Designing an antibody Fv against ArsD

The target is the arsenical resistance operon trans-acting repressor ArsD from Clostridiaceae.

Target sequence: MSENCEIKIYEKALCCESGVCGPSVDPELLRITTVIRGLNKKGFGARRYNLSMHPMEFAKNPGLTELMKEKGMSVLPVTLMNGKIVKTGEYPSTEELSTWTGLQTEELEGSNDKLLTL

Starting Fv, the first template: VH: EVQLVQSGAEVKKPGASVKVSCKASGYTSTSAVYHWVRQAPGQGLEWIGGILFVVGEAKYRQKFQGRVTMTADTSTSTVYMELSSLRSEDTAVYYCARTVLYKDSSGRPILDDVWGQGTLVTVSS VL: DVQVTQSPSSLSASVGDRVTITCRSSQSLYYNDGSTYFSWYLHKPGKAPQLLIYEVSYRASGVPDRFSGSGSGTDFTLTISSLQPEDFATYYCMQTQLWPATFGQGTKVEIK

Computed backbone of the complex, before any changes:
Amino acid sequence: MSENCEIKIYEKALCCESGVCGPSVDPELLRITTVIRGLNKKGFGARRYNLSMHPMEFAKNPGLTELMKEKGMSVLPVTLMNGKIVKTGEYPSTEELSTWTGLQTEELEGSNDKLLTL
Amino acid sequence: EVQLVQSGAEVKKPGASVKVSCKASGYTSTSAVYHWVRQAPGQGLEWIGGILFVVGEAKYRQKFQGRVTMTADTSTSTVYMELSSLRSEDTAVYYCARTVLYKDSSGRPILDDVWGQGTLVTVSS
Amino acid sequence: DVQVTQSPSSLSASVGDRVTITCRSSQSLYYNDGSTYFSWYLHKPGKAPQLLIYEVSYRASGVPDRFSGSGSGTDFTLTISSLQPEDFATYYCMQTQLWPATFGQGTKVEIK
């Protein structure tokens, strides 16, 4: 069976993960929420960790904490694939995720559905 | 062998502020997380907030939001907790604790857990 | 925020008894990578809390093997297999998986 890679995104403290937080909408966070759902539907172990809520996940990763010591908070978000840093300073694009995973962009974008509506 | 030494006991009037320090002996890992915990007389342990030492990012329990500030000084291996607008209900022993999580050579998780001696803060008129 | 409910609030026991203390979290603390940041502490008056168990089931350095932890998801248990005189104390569970971190209400273990 194929083995899907583990994808972890370590992000700054956020008002909410979805990108909808009170009166404002963050389109980038909405996009990343959608593509993370799409990755997980395809069996990638995709996770997002928020510095405010999940500091233990940051702390257990010495490569990440050393990078944050060197470069400060502006290094976030940081994306890891199978424990290796592949992007810093911004979220990966849907095209980058498509390239890294072999999934088509419509698989990532078309994987969003109404399961996350509250 | 790391020890956390907290600043001494304080007596405050209602409405005042208190700033408690917590100094680590020796090197502090980039993976260090500090917690502030208090125990009021006759009560259980209460988490106040925590801070990721390397960047000084803090999170507080909601009941303290707006009254507490936690800071880290990496050059002195010291963390601080300042609690403002003190009330008699804030009378307690305040503890700092440091945790460092890592894996040993066999991959077993290890948690280094160290507590300060506690600081009594008394709020009375 | 995660709530953690600890039971019992107190118990009376004799030296040699088996003691079981439970905590329940309001939401699951398990992640796919298998890490669960759930700990047990012992606390005596006038002393700092002492870590007994971390990550559900690992004993902290110097903690006797009569202390064991177990659980997953929402349900966690501390067991003392044979209570000793020095074990009369108040016990707390703590989750640090999701901040704000949360202590249970505590269990006072008293001599019968």

Every structure and outcome here is predicted, and none comes from measurement. Each chain is numbered sequentially; H: and L: mark the heavy and light chains, and target residues have no prefix.

1. Problem: What does H:V54Y in CDR-H2 do? Solution: Predicted binding is weaker, so the template stays. Valine rests against K69, while tyrosine also reaches T65 and E66 and adds a backbone hydrogen bond to K69. These extra contacts do not explain the loss.

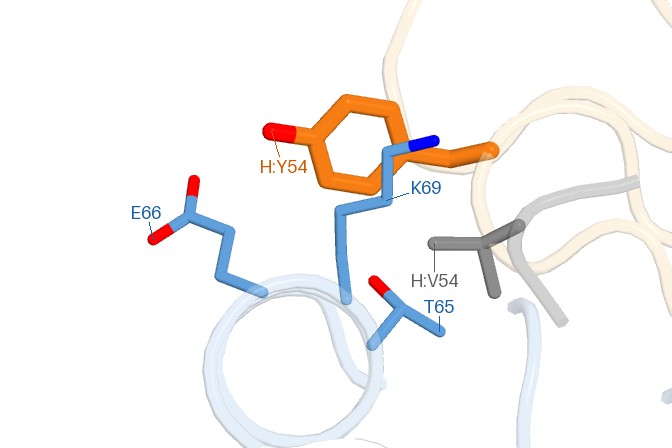
H:V54Y beside T65, E66 and K69, with the old side chain gray, the new one orange and target residues blue. These views use one predicted model apiece and draw its polar contacts as dashes; the discussion ignores those that don't recur across predictions.

2. Problem: How does L:D33Y/L:W99T, in CDR-L1 and CDR-L3, fare? Solution: Predicted binding is far weaker, and the mutant is dropped. In the template, L:D33 forms salt bridges with K8 and K60, while L:W99 lies against M53 and P55 and shares a backbone hydrogen bond with M53. The mutant cannot be placed reliably. Losing the charge, the large ring or both could be responsible.

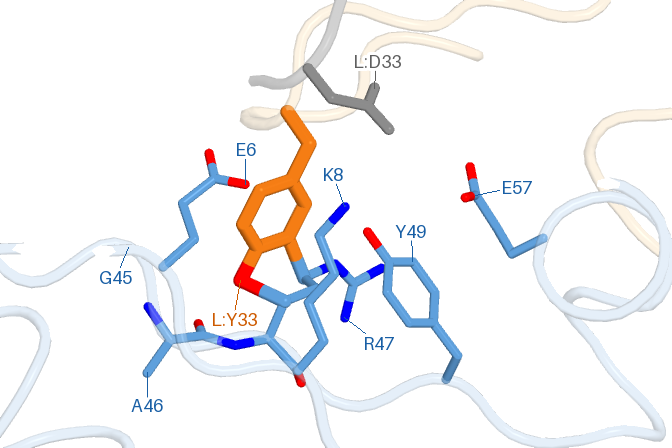
L:D33Y with K8, R47, Y49 and E57.

3. Problem: What happens when L:N32G removes a side chain from CDR-L1? Solution: Predicted binding is stronger, and this becomes the template. Asparagine leans on R47 and hydrogen-bonds to it, whereas glycine only grazes R47, Y49 and E57. The contacts offer no explanation, though glycine's backbone freedom may let the loop settle more comfortably.

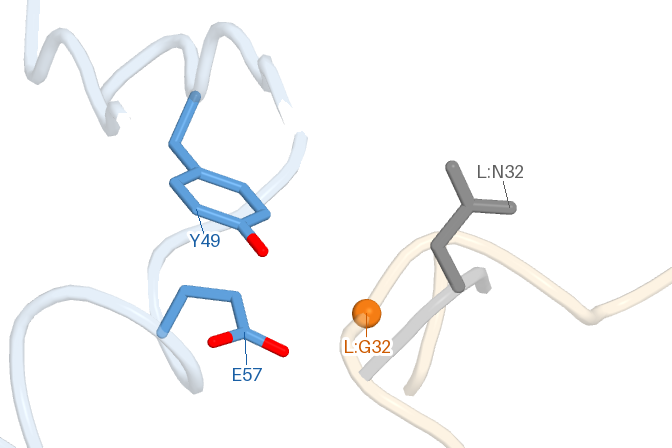
L:N32G near Y49 and E57, with the old binder overlaid on the new pose.

4. Problem: What follows from changing charges in CDR-H2 and CDR-L1 with H:K59D/L:D33N? Solution: The mutant has weaker predicted binding and is set aside. The hydrogen bond from H:K59 to S52 and the salt bridge from L:D33 to K8 both vanish, leaving only faint contacts. H:V55 also loses its packing against M73, and L:W99 against M53, though H:E57 now reaches M73. Neither swap can be blamed alone.

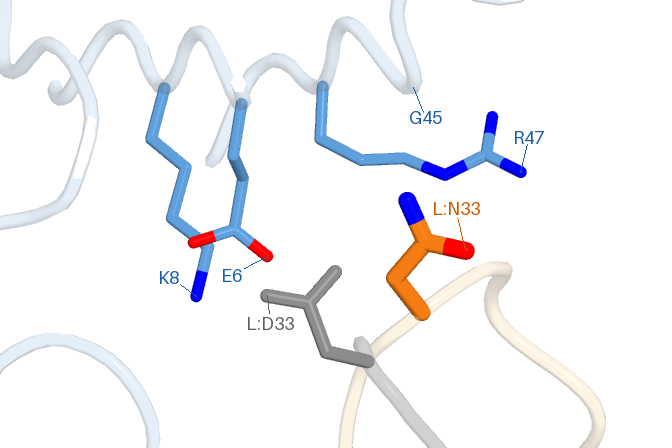
L:D33N with E6, K8 and R47.

5. Problem: H:L52V/H:L101W shrinks a CDR-H2 side chain and enlarges one in CDR-H3. What results? Solution: Predicted binding is much weaker, and the template stands. H:L52 sits against A59, but valine merely brushes L51 and P55. Tryptophan meets the same M56 and K60 as H:L101, so its bulk brings no new partner. Lost hydrophobic packing, crowding or both may be the cause.

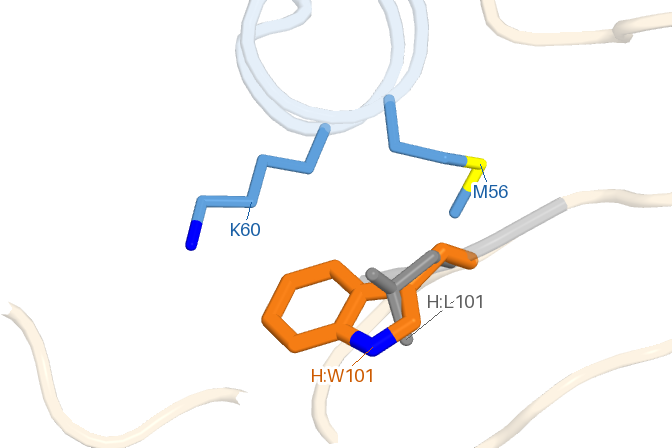
H:L101W beside M56 and K60.

6. Problem: How does H:V33I/L:D33G, in CDR-H1 and CDR-L1, compare? Solution: Predicted binding is about the same, so neither swap is kept. Valine hardly reaches M56 and A59, while the longer isoleucine fits against both and P55. Glycine gives up the K8 salt bridge. Elsewhere, L:G32 gains a backbone hydrogen bond to R47, and H:K59 loses its bond to S52. Gains and losses may cancel.

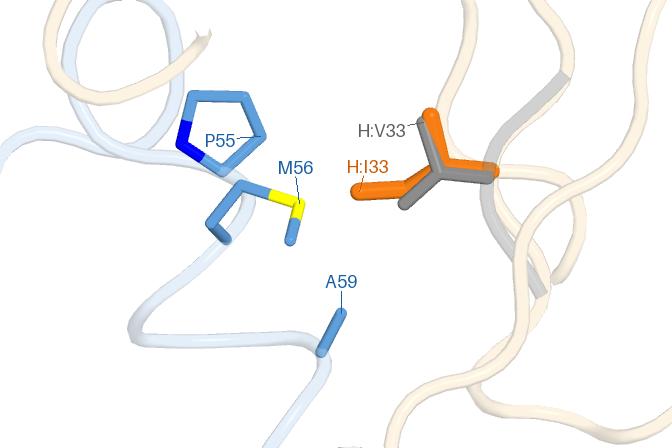
H:V33I with P55, M56 and A59.

7. Problem: What does H:V33M/L:Y30D/L:Y31T/L:G32K do in those same loops? Solution: Far weaker predicted binding rules it out. H:V33, L:Y31 and L:G32 touch the target only lightly, and L:Y30 has no consistent contact. The mutant has no dependable pose, so the cause is unclear. Three consecutive swaps, including loss of the glycine, might reshape CDR-L1.

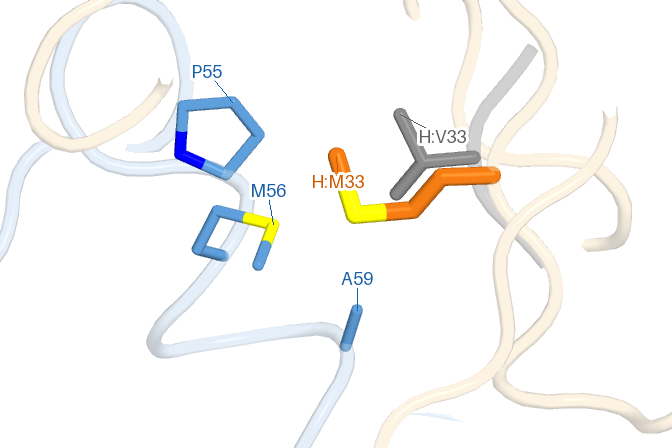
H:V33M with P55, M56 and A59.

8. Problem: What if H:L101W/L:W99S adds a tryptophan to CDR-H3 and takes one from CDR-L3? Solution: Predicted binding is far weaker, and the template is unchanged. The original residues cover M56 and K60, and M53 and P55, respectively; where their replacements sit is uncertain. The result echoes mutants 2 and 5 without separating the two positions.

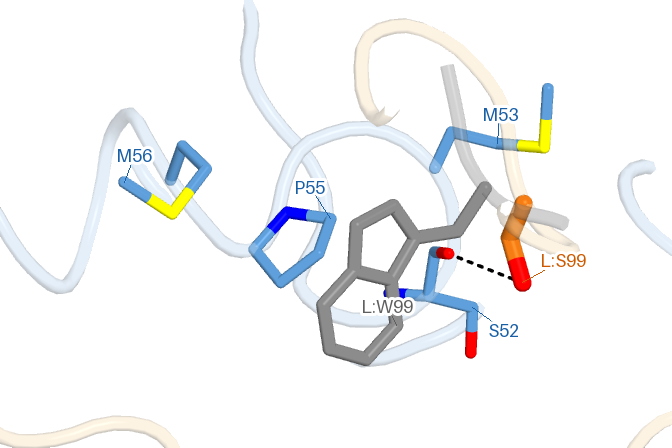
L:W99S with S52, M53, P55 and M56.

9. Problem: How does H:E57F/H:L101I/L:D33G/L:W99M, spread over four loops, perform? Solution: Its predicted binding is weaker, and it is discarded. In CDR-H2, phenylalanine extends glutamate's L51 contact to S52 and M73. Isoleucine keeps M56 and K60, methionine keeps M53 and P55, and glycine forfeits the K8 salt bridge. Mutant 6 tolerates that last loss, so the cost may lie in the changed hydrophobic shapes.

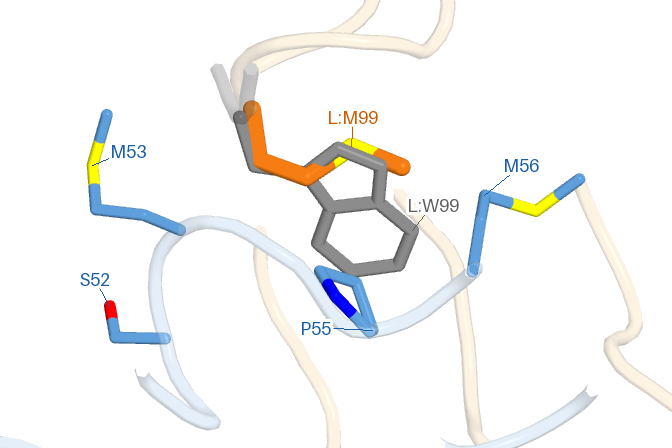
L:W99M with S52, M53, P55 and M56.

10. Problem: What comes of H:V55W in CDR-H2? Solution: Predicted binding becomes much weaker, so valine stays. Valine contacts M68 and M73, and tryptophan adds F58, L64 and L76. Some new contacts appear elsewhere, but the L:D33 salt bridge to K8 and the packing of L:W99 against M53 disappear. The large ring may shift how the whole Fv sits.

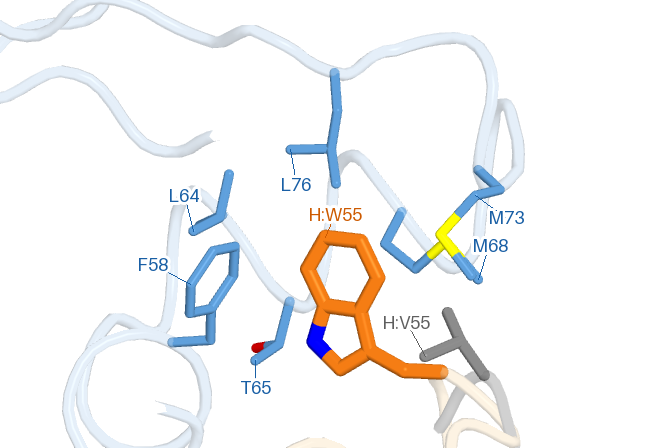
H:V55W among F58, L64, M68, M73 and L76.

11. Problem: What is the effect of H:S31Y/L:Y37K, in CDR-H1 and CDR-L1? Solution: With far weaker predicted binding, the pair is not kept. H:S31 hydrogen-bonds to the A59 backbone, while L:Y37 lies against M56 and E57 and hydrogen-bonds to E57 and K60. No trustworthy pose emerges for the mutant. Tyrosine might crowd the serine's site, or lysine might be repelled by K60.

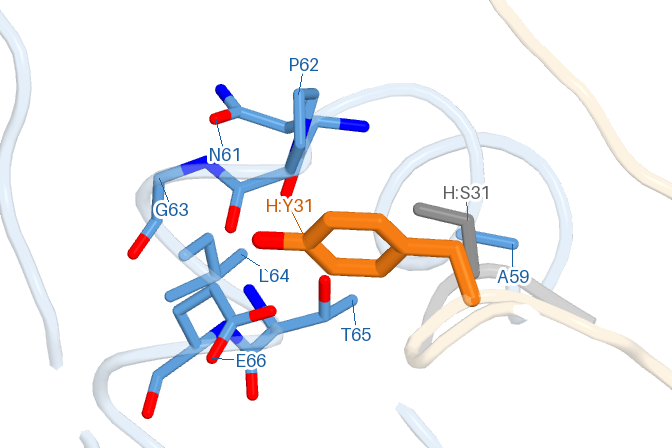
H:S31Y near A59, P62 and T65, with the mutant overlaid on the template's pose.

12. Problem: What does L:W99M do alone? Solution: Predicted binding is far weaker, and tryptophan is retained. Methionine preserves the M53 backbone hydrogen bond and the packing against M53 and P55, although H:K59 loses its bond to S52. A flexible chain probably cannot replace a broad, rigid ring here. Mutant 9 carries this swap at a smaller cost, suggesting that its other swaps partly compensate.

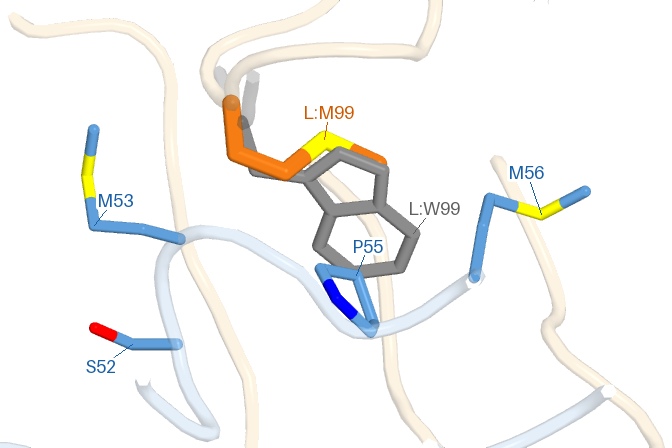
L:W99M beside S52, M53, P55 and M56.

13. Problem: How does H:E57F/L:Y31L, in CDR-H2 and CDR-L1, turn out? Solution: Stronger predicted binding makes it the new template. Phenylalanine again adds S52 and M73 to the L51 contact, and this largely nonpolar patch plausibly suits a ring better than a charge. Where L:Y31 skims Y49, leucine rests on H54 and makes a backbone hydrogen bond to R47. Meanwhile, L:Y37 lets go of E57 and L:W99 loses its M53 packing. Neither swap is tested alone, so the credit belongs to the pair.

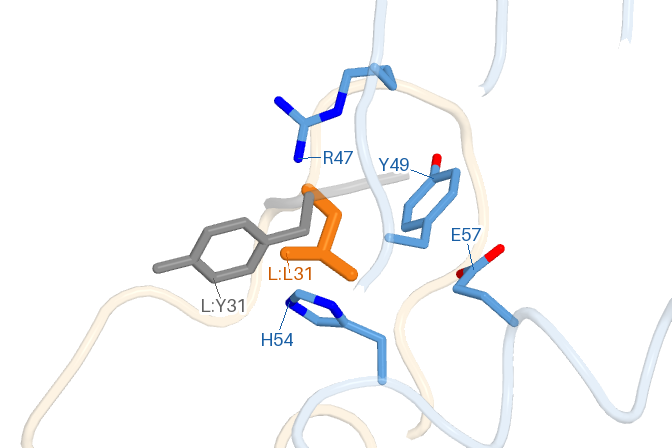
L:Y31L with R47, Y49, H54 and E57.

14. Problem: What does H:V33I/H:L52F/H:K59T/L:Y37W do across CDR-H1, CDR-H2 and CDR-L1? Solution: Predicted binding is stronger, and all four swaps are kept. H:L52 contacts only P55, whereas phenylalanine nestles among L51, F58, A59, T65 and M68. Isoleucine adds P55 to valine's M56 contact. Threonine keeps only lysine's hydrogen bond to the S52 backbone, and tryptophan, like tyrosine, lies against M56. H:S31 loses its bond to A59. Fuller hydrophobic packing is a likely reason, but no single swap is isolated.

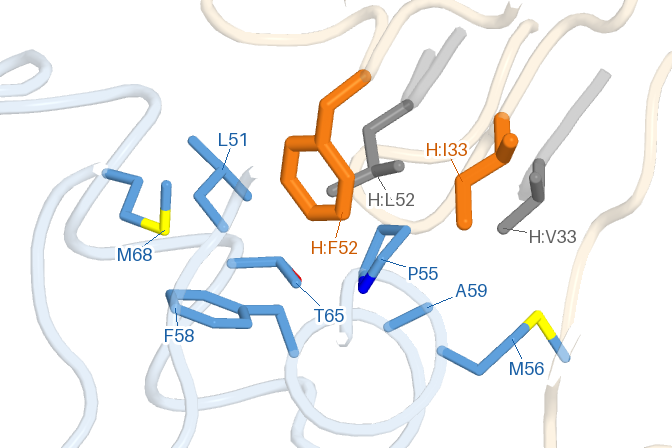
H:L52F and H:V33I with L51, P55, M56, F58, A59, T65 and M68.

The best design is mutant 14, whose predicted binding is far stronger than that of the starting Fv and whose interface is confidently modelled. It carries H:V33I/H:L52F/H:E57F/H:K59T/L:Y31L/L:N32G/L:Y37W.

Final sequence: VH: EVQLVQSGAEVKKPGASVKVSCKASGYTSTSAIYHWVRQAPGQGLEWIGGIFFVVGFATYRQKFQGRVTMTADTSTSTVYMELSSLRSEDTAVYYCARTVLYKDSSGRPILDDVWGQGTLVTVSS VL: DVQVTQSPSSLSASVGDRVTITCRSSQSLYLGDGSTWFSWYLHKPGKAPQLLIYEVSYRASGVPDRFSGSGSGTDFTLTISSLQPEDFATYYCMQTQLWPATFGQGTKVEIK

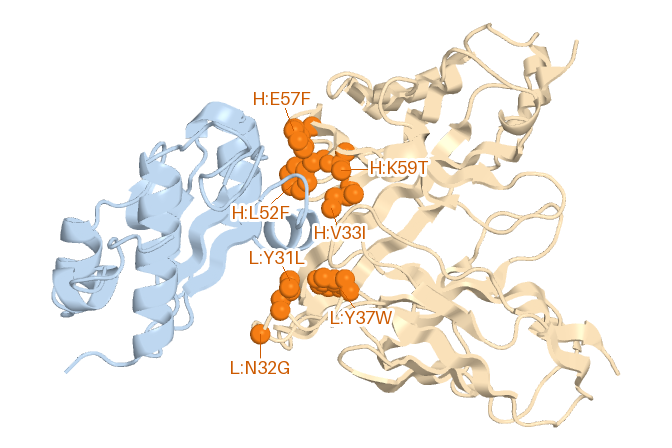
The whole final complex, with the target pale blue, the binder pale orange and side chains that differ from the start as orange spheres.

The predictions favor hydrophobic cover over the target's L51 to M53 loop and the helical surface around P55, M56, A59, M68 and M73. The clearest need is tryptophan at L:99, against M53 and P55. Phenylalanines at H:52 and H:57, isoleucine at H:33, leucine at L:31 and an aromatic ring at L:37 are favored within combinations. Compact residues do better elsewhere: valine at H:54 and H:55, and glycine at L:32.

Polar contacts complete the modelled interface. H:T30 hydrogen-bonds to T65 and E66, H:T59 to the S52 backbone, and L:D33 and L:S35 engage K60, against which H:L101 also rests. The predictions argue against replacing L:W99, placing large rings at H:54 or H:55 and, less certainly, using tryptophan at H:101. A side chain that touches more of this target does not necessarily strengthen predicted binding.